# A nanobody against a phospholipase from Oceanobacillus luteolus

The target is a phospholipase from Oceanobacillus luteolus, or possibly one domain of it.

Target sequence: MNRAPINGRGWCIFPGYRWCGPGCNGPGYPTNAVDACCMRHDLCLQQGRDRCYCDYMFLECLRPYLDGPYPENRHARLMYHTIRLKTKFTCR

Starting nanobody, numbered sequentially rather than by an antibody scheme: QVQLQESGGGLVQAGDSLRLSCTTSGSTFSRLDMGWFRQAPGEEREFGASIFAGGTTYYADSVKGRFTISRDNAKNTVYLQMNSLKAEDTAVYYCAATRALRVFRPSDYQYWGQGTQVTVSS

The two are predicted to dock like this:
């Protein structure tokens, strides 16, 4: 875990990410495809859109990355499962 | 194995528009991250634009606002719409694909097309 957040705002849930996690909202290019999904999710929420809409879009963004041998594929699976469970119980 | 075939290149006048296409075969297109690179004579291959399978796009500063990358998963095709073309856009344009989850450098890409020439006359 990153213990010294950039600009003191928060930290990212995965090493080397810039957009995934509470207070982990850039700036700069996402470091990989899964981080890019997190960026889109953050921007969706910043635009004031419905959280459930943004969460469903996030799940769709992650879907191409669930199968694969890279660590980022495991990160995608973790977030996908967590958010899918959350939306199942909190979204209409 | 992924095969990529570019099309749509040609000779145009400065200020014109041109649309490049790149069709894939041999793998599931919907899981590929795609990019367009270009190479002028005597230059290194330069990043132009990329689109993740998840839909996020990136552009080099030199083309931002003029070029648009898009994809059509039903047709296994990625496009590069090039507007307001300039002489300095003259290059061979290459389509590239990857599953390595990074889309910024030529070394991030595992599969390459043979290229299509775009020539912009003044």
């Amino acid at each position: 875990m990153n213990r010294a957040p950039i600009n003191g705002r928060g930290w990212c849930i995965f090493p080397g990410y810039r957009w995934c996690g509470p207070g982990c909202n850039g700036p700069g290019y996402p470091t990989n495809a899964v981080d890019a999904c997190c960026m889109r999710h953050d921007l969706c929420l910043q635009q004031g859109r419905d959280r459930c809409y943004c969460d469903y879009m996030f799940l769709e963004c992650l879907r191409p990355y669930l199968d694969g041998p890279y660590p980022e594929n495991r990160h995608a699976r973790l977030m996908y499962h967590t958010i899918r469970l959350k939306t199942k119980f909190t979204c209409r | 194995q992924v095969q990529l075939q570019e099309s749509g290149g040609g000779l145009v006048q400065a200020g014109d528009s041109l649309r490049l296409s790149c069709t894939t075969s041999g793998s599931t297109f919907s899981r590929l991250d795609m990019g367009w690179f270009r190479q002028a004579p005597g230059e290194e291959r330069e990043f132009g634009a990329s689109i993740f399978a998840g839909g996020t796009t990136y552009y080099a500063d030199s083309v931002k606002g003029r070029f648009t990358i898009s994809r059509d998963n039903a047709k296994n095709t990625v496009y590069l719409q090039m507007n307001s073309l300039k002489a300095e856009d003259t290059a061979v344009y290459y389509c590239a694909a990857t599953r390595a989850l990074r889309v910024f450098r030529p070394s991030d890409y595992q599969y390459w097309g043979q290229g299509t020439q775009v020539t912009v006359s003044s």

All structures and changes in binding here come from computation, not experiment.

## CDR2 and CDR3 around target A33 and Y65

The starting nanobody serves as the template. For its A53P, T56S, L101F mutant, predicted binding is far worse, and no reliable complex emerges. In the template, binder A53 makes a backbone hydrogen bond to target Y65, T56 rests on target A36 and R40, and L101 lies among target A33, Y65, Y70 and E72. Proline lacks a backbone NH and could disturb that bond, but the edits cannot be separated.

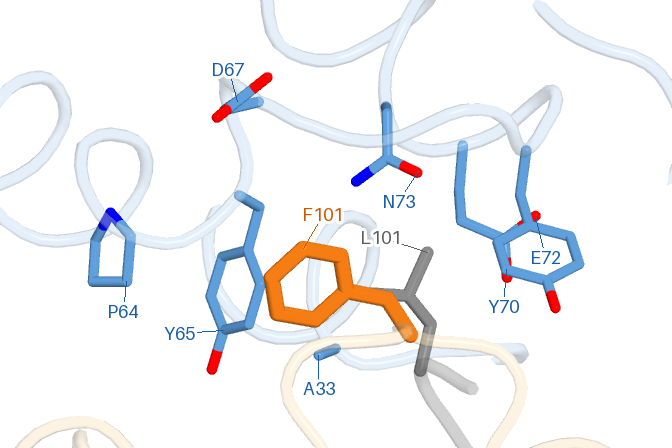
L101F near target A33, Y65, Y70 and E72, with the old side chain gray, the new one orange and target residues blue. In every panel, a dashed line is a polar contact in that particular model; some don't hold up in repeat predictions, and the text doesn't count them.

With F52I and G55D in place, binding is predicted to be much weaker than for the template, with no dependable placement. Binder F52 covers target N32, A33 and A36, while G55 only grazes target R40. Isoleucine may cover that patch poorly, or aspartate may strain the loop.

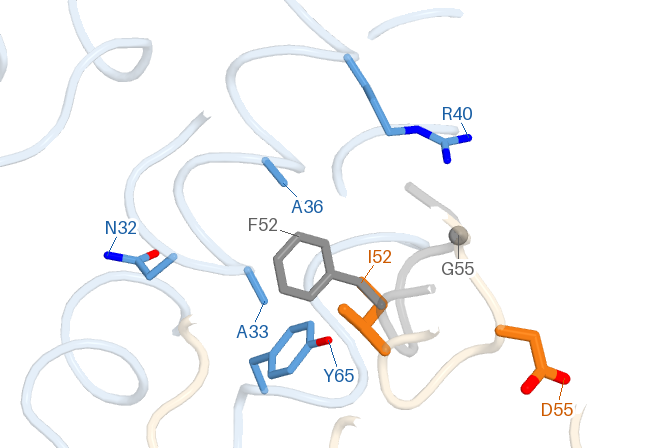
F52I and G55D near target N32, A33, A36 and R40.

With D33E and L101F, the modelled target is engaged far worse, and the binder's position is uncertain. Binder D33 and L101 both touch target Y65, D33 also through a hydrogen bond. Enlarging both may be more than this template accommodates.

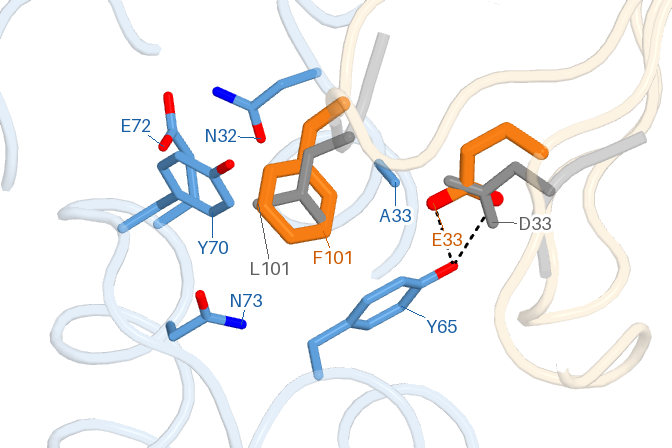
L101F and D33E near target A33, Y65 and Y70.

For the Y58F, A100G mutant, the interface is predicted to bind better, and this becomes the template. Binder F58 keeps the tyrosine's contacts with target Y29 and P30 and adds M39, a nonpolar neighbor that plausibly suits a ring without a hydroxyl. Binder 100 skims target Y70 before and after, though glycine could help by loosening CDR3.

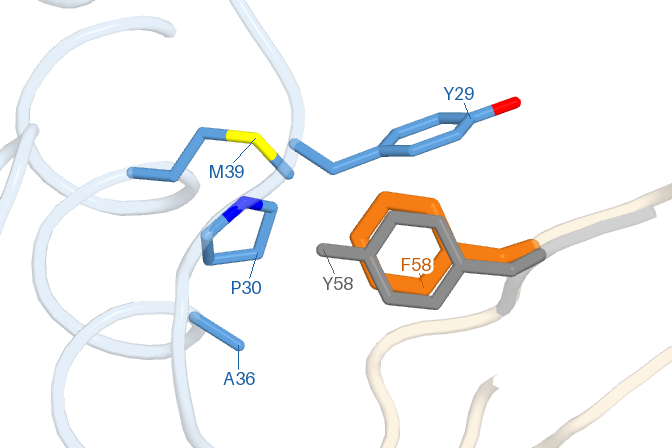
Y58F beside target Y29, P30 and M39.

With F52G and R99I, expected binding is much weaker, and no convincing complex forms. The edits remove the ring covering target N32, A33 and A36, and the arginine that hydrogen-bonds to the backbone of target D67. Either loss could matter.

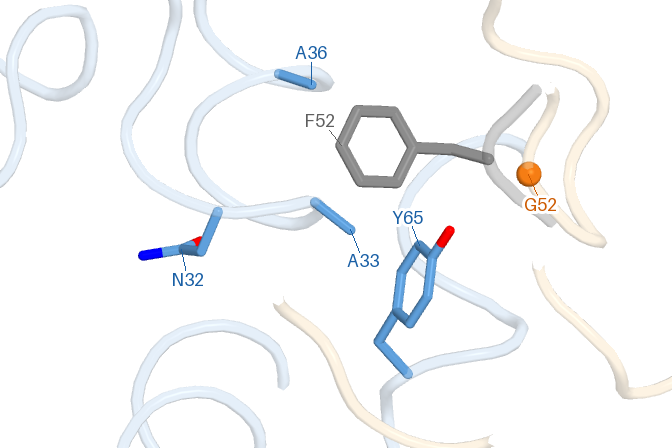
F52G near target N32, A33 and A36.

With G100A and L101I, predicted engagement is far poorer than the template's, leaving the geometry unresolved. Alanine at binder 100 is tolerated in the starting design, so suspicion falls on isoleucine. Branching close to the main chain might disrupt the backbone hydrogen bond between binder 101 and target A33.

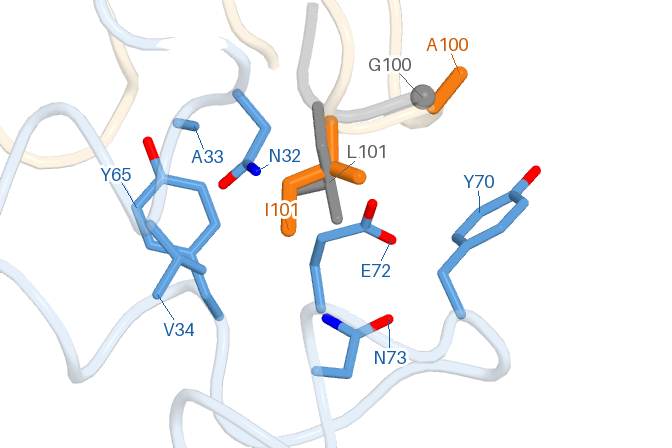
L101I and G100A near target A33, Y65 and Y70.

The F52W, G54V mutant binds far worse in the model and finds no credible position. Tryptophan may be too large for the patch at target A33 and A36. Valine may crowd the turn where the backbone of binder G54 hydrogen-bonds to target R40 and Y65.

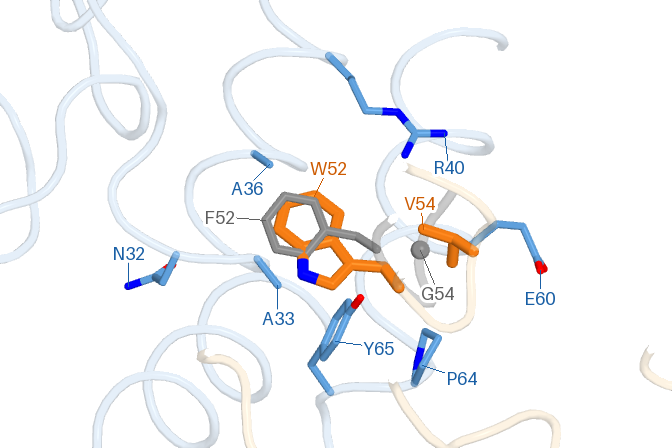
F52W and G54V near target A33, A36, R40 and Y65.

## The surface around target R40 and its neighbors

With T56L alone, predicted binding is weaker than for the template. Leucine touches target A36 and R40, just as threonine does. Binder Y59 gains a backbone hydrogen bond to target Y29, but G54 loses its bond to target R40, suggesting that the loop shifts without finding new surface for the leucine.

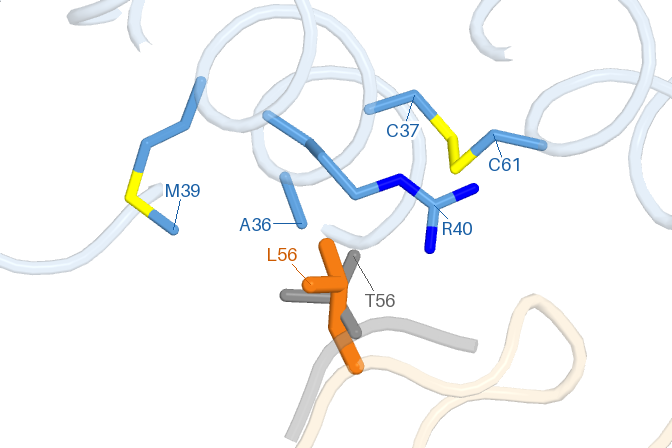
T56L beside target A36 and R40.

With D33Y and G100R, the target is expected to be engaged far worse, and no trustworthy arrangement appears. Binder 33 gives up the carboxylate that suits the hydroxyl of target Y65, while a long, charged side chain arrives near target Y70. Both could crowd the interface.

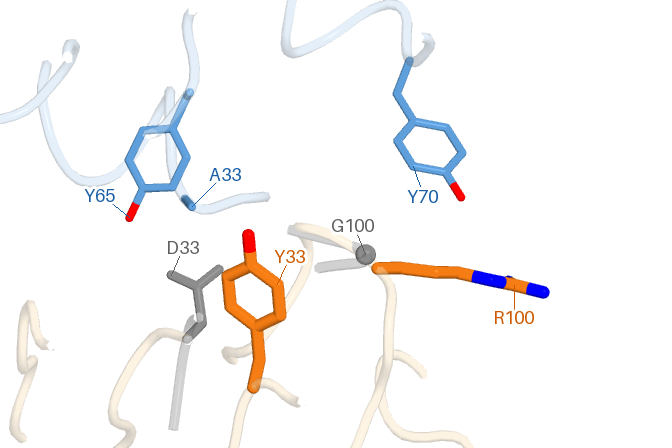
D33Y and G100R near target Y65 and Y70.

For the G55Y, F58L mutant, the computed interface binds worse. Binder Y55 hardly reaches target R40, and L58 keeps target Y29 and P30 but loses M39. The backbone bond from binder Y59 to target Y29 appears again, yet may not make up for the smaller side chain at 58.

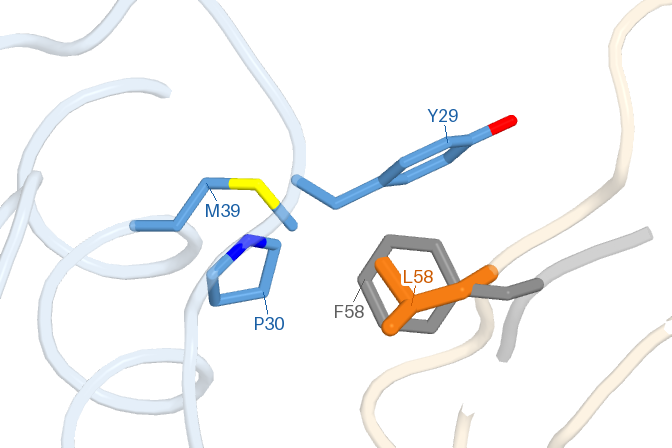
F58L beside target Y29, P30 and M39.

With G54S and Y59I, predicted binding is stronger, and both edits pass into the template. Binder S54 keeps the backbone bonds to target R40 and Y65 and adds contact with C61, although T56 slips off target A36. Binder 59 only brushes target Y29 with either residue, so the small serine is the likelier contributor.

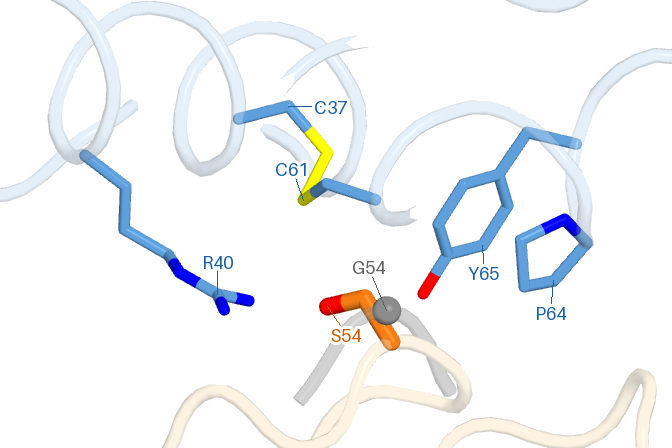
G54S among target R40, C61 and Y65.

With L101Y and F104V, modelled engagement is far worse, with no clear binding mode. Tyrosine brings bulk and a hydroxyl into the site between target A33 and Y70, while valine replaces the binder ring lying against target Y29. Either could unseat CDR3.

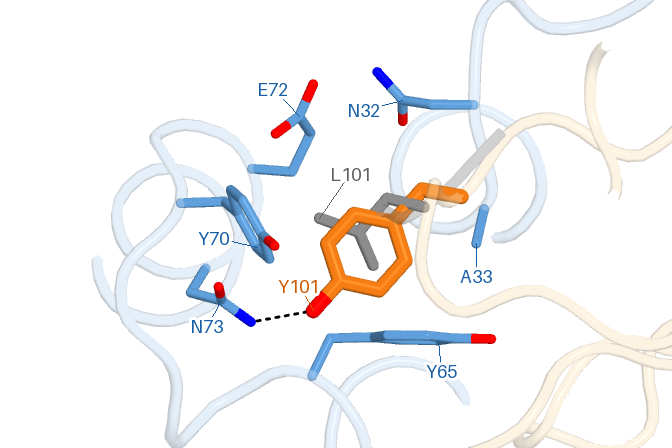
L101Y near target A33, Y65, Y70 and E72.

The S54R, G100F mutant is predicted to bind far worse and cannot be placed with confidence. Arginine at binder 54 would put bulk and positive charge beside target R40. Phenylalanine at 100 may also restrict CDR3 near target Y70.

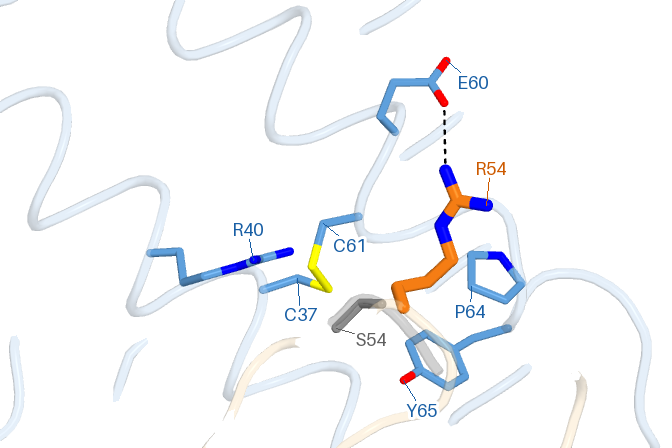
S54R near target R40, C61 and Y65.

With T56L on the current template, binding is predicted to be stronger, and the edit is kept. Binder 56 trades a hydrogen bond to target R40 for nonpolar contact spanning A36, R40 and C61, while binder R99 loses its bond to target D67. The same edit fares worse before G54S and Y59I, so these may position the loop to let leucine reach C61.

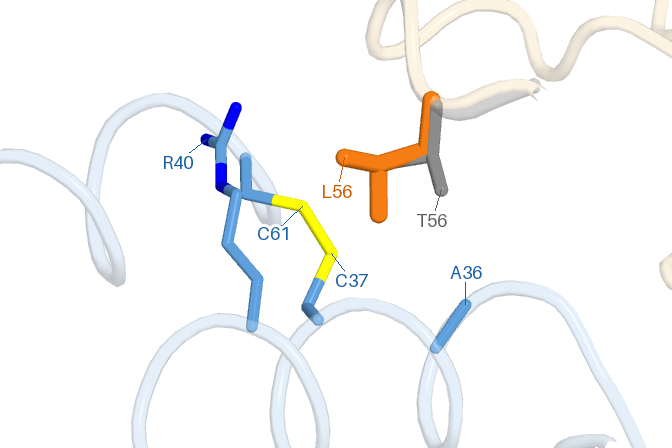
T56L among target A36, R40 and C61.

## Binder 101 and the surrounding loops

With L101F alone, the modelled target is engaged worse than by the template. The ring keeps leucine's contacts and backbone bond and also reaches target E72. However, binder R102 loses its salt bridge to E72, and binder D33 no longer rests against target Y65. The ring seems to gain its place at its neighbors' expense.

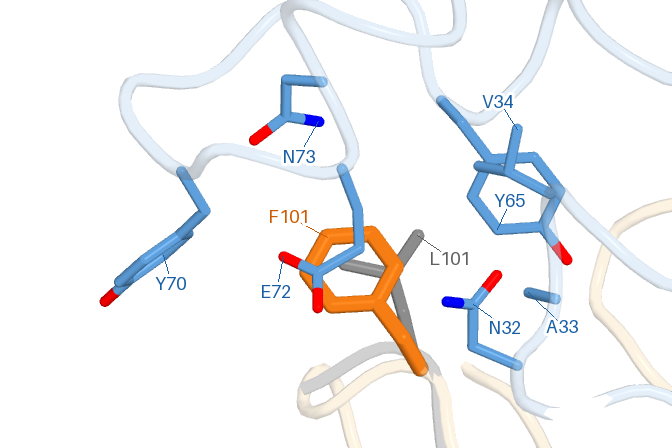
L101F among target A33, Y65, Y70 and E72.

For the F52L, L56F, G100L mutant, predicted binding is worse. Binder L52 retains only target A33, and F56 exchanges target C61 for M39, which binder F58 loses. Binder L100 gains target Y70 and R99 regains target D67, but R102 loses a hydrogen bond to target T31. Poorer coverage by CDR2 may outweigh the gains.

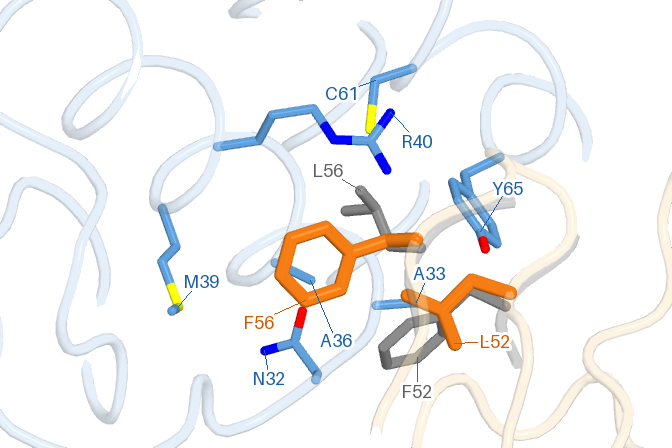
L56F and F52L near target A33, A36, M39 and R40.

With A53V, L56S and L101F, expected binding is much weaker. Binder V53 keeps target P64 but loses Y65, and S56 replaces leucine's nonpolar contacts with a hydrogen bond to target R40. Binder F101 again reaches target E72 as the R102 salt bridge disappears. Although binder S54 now touches target Y65, D33 lets go of it entirely, so a loosened hold on this tyrosine is a plausible cause.

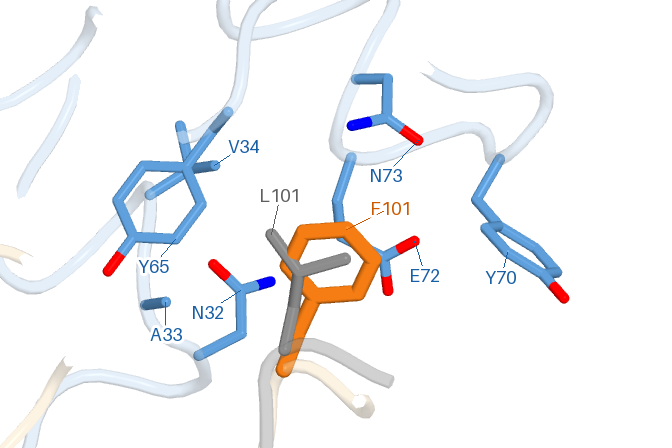
L101F beside target A33, Y65, Y70 and E72.

With D33E, I59Y and L101F, the target is predicted to be engaged better, and all three edits are kept. Binder F101 reaches target E72, and Y59 keeps isoleucine's backbone bond to target Y29. Binder R102 loses its links to target T31 and E72, and A53 its side-chain contact with target Y65. Binder E33, however, both touches and hydrogen-bonds to Y65, so its extra length may compensate for the ring, though I59Y could also contribute. The D33E and L101F pair fares far worse on the starting design, which suggests that it depends on the intervening edits.

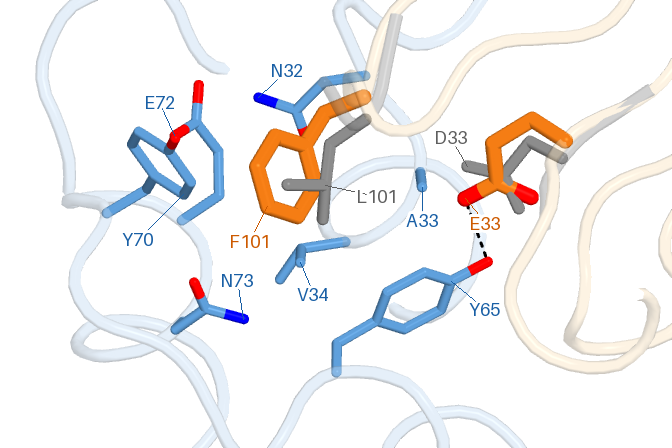
L101F and D33E around target A33, Y65, Y70 and E72.

## What the target wants from a binder

This last mutant is the best overall, with a confidently modelled interface and far better predicted binding than the start. It carries D33E, G54S, T56L, Y58F, A100G and L101F.

Final sequence: QVQLQESGGGLVQAGDSLRLSCTTSGSTFSRLEMGWFRQAPGEEREFGASIFASGLTFYADSVKGRFTISRDNAKNTVYLQMNSLKAEDTAVYYCAATRGFRVFRPSDYQYWGQGTQVTVSS

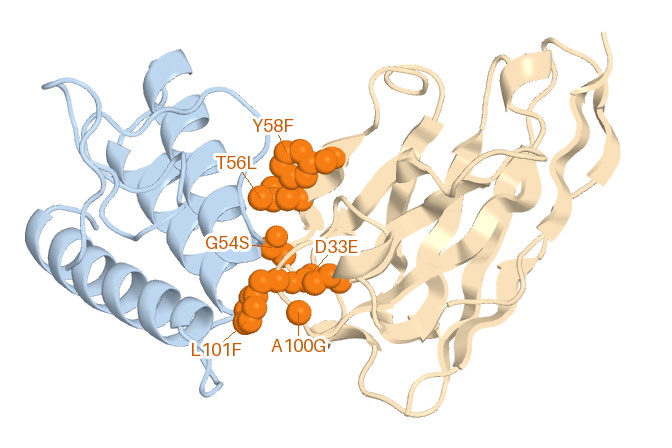
The final complex, with the target pale blue, the binder pale orange and the side chains that differ from the start as orange spheres.

The predictions favor nonpolar cover over target A33, A36, M39 and C61. That means phenylalanine at binder 52 and 58, and leucine at 56 once S54 is present. Small residues suit the turn, with alanine at 53 and serine at 54, and glycine is the favored residue at 100. At the edge, binder F104 and the backbone of 59 hold target Y29.

Target Y65 appears to want an acidic hydrogen-bond partner at binder 33 and a backbone bond from 53. Binder 101 favors leucine or phenylalanine with its backbone bonded to target A33, but phenylalanine is favored only alongside E33 and Y59 in the remodelled binder. The starting salt bridges to target D67 and E72 seem dispensable.

The predictions discourage replacing F52, enlarging 53, placing bulky residues at 54 or 100, and using isoleucine or tyrosine at 101, although all these warnings come from combined edits. A side chain that suits this target in one template may not suit it in another.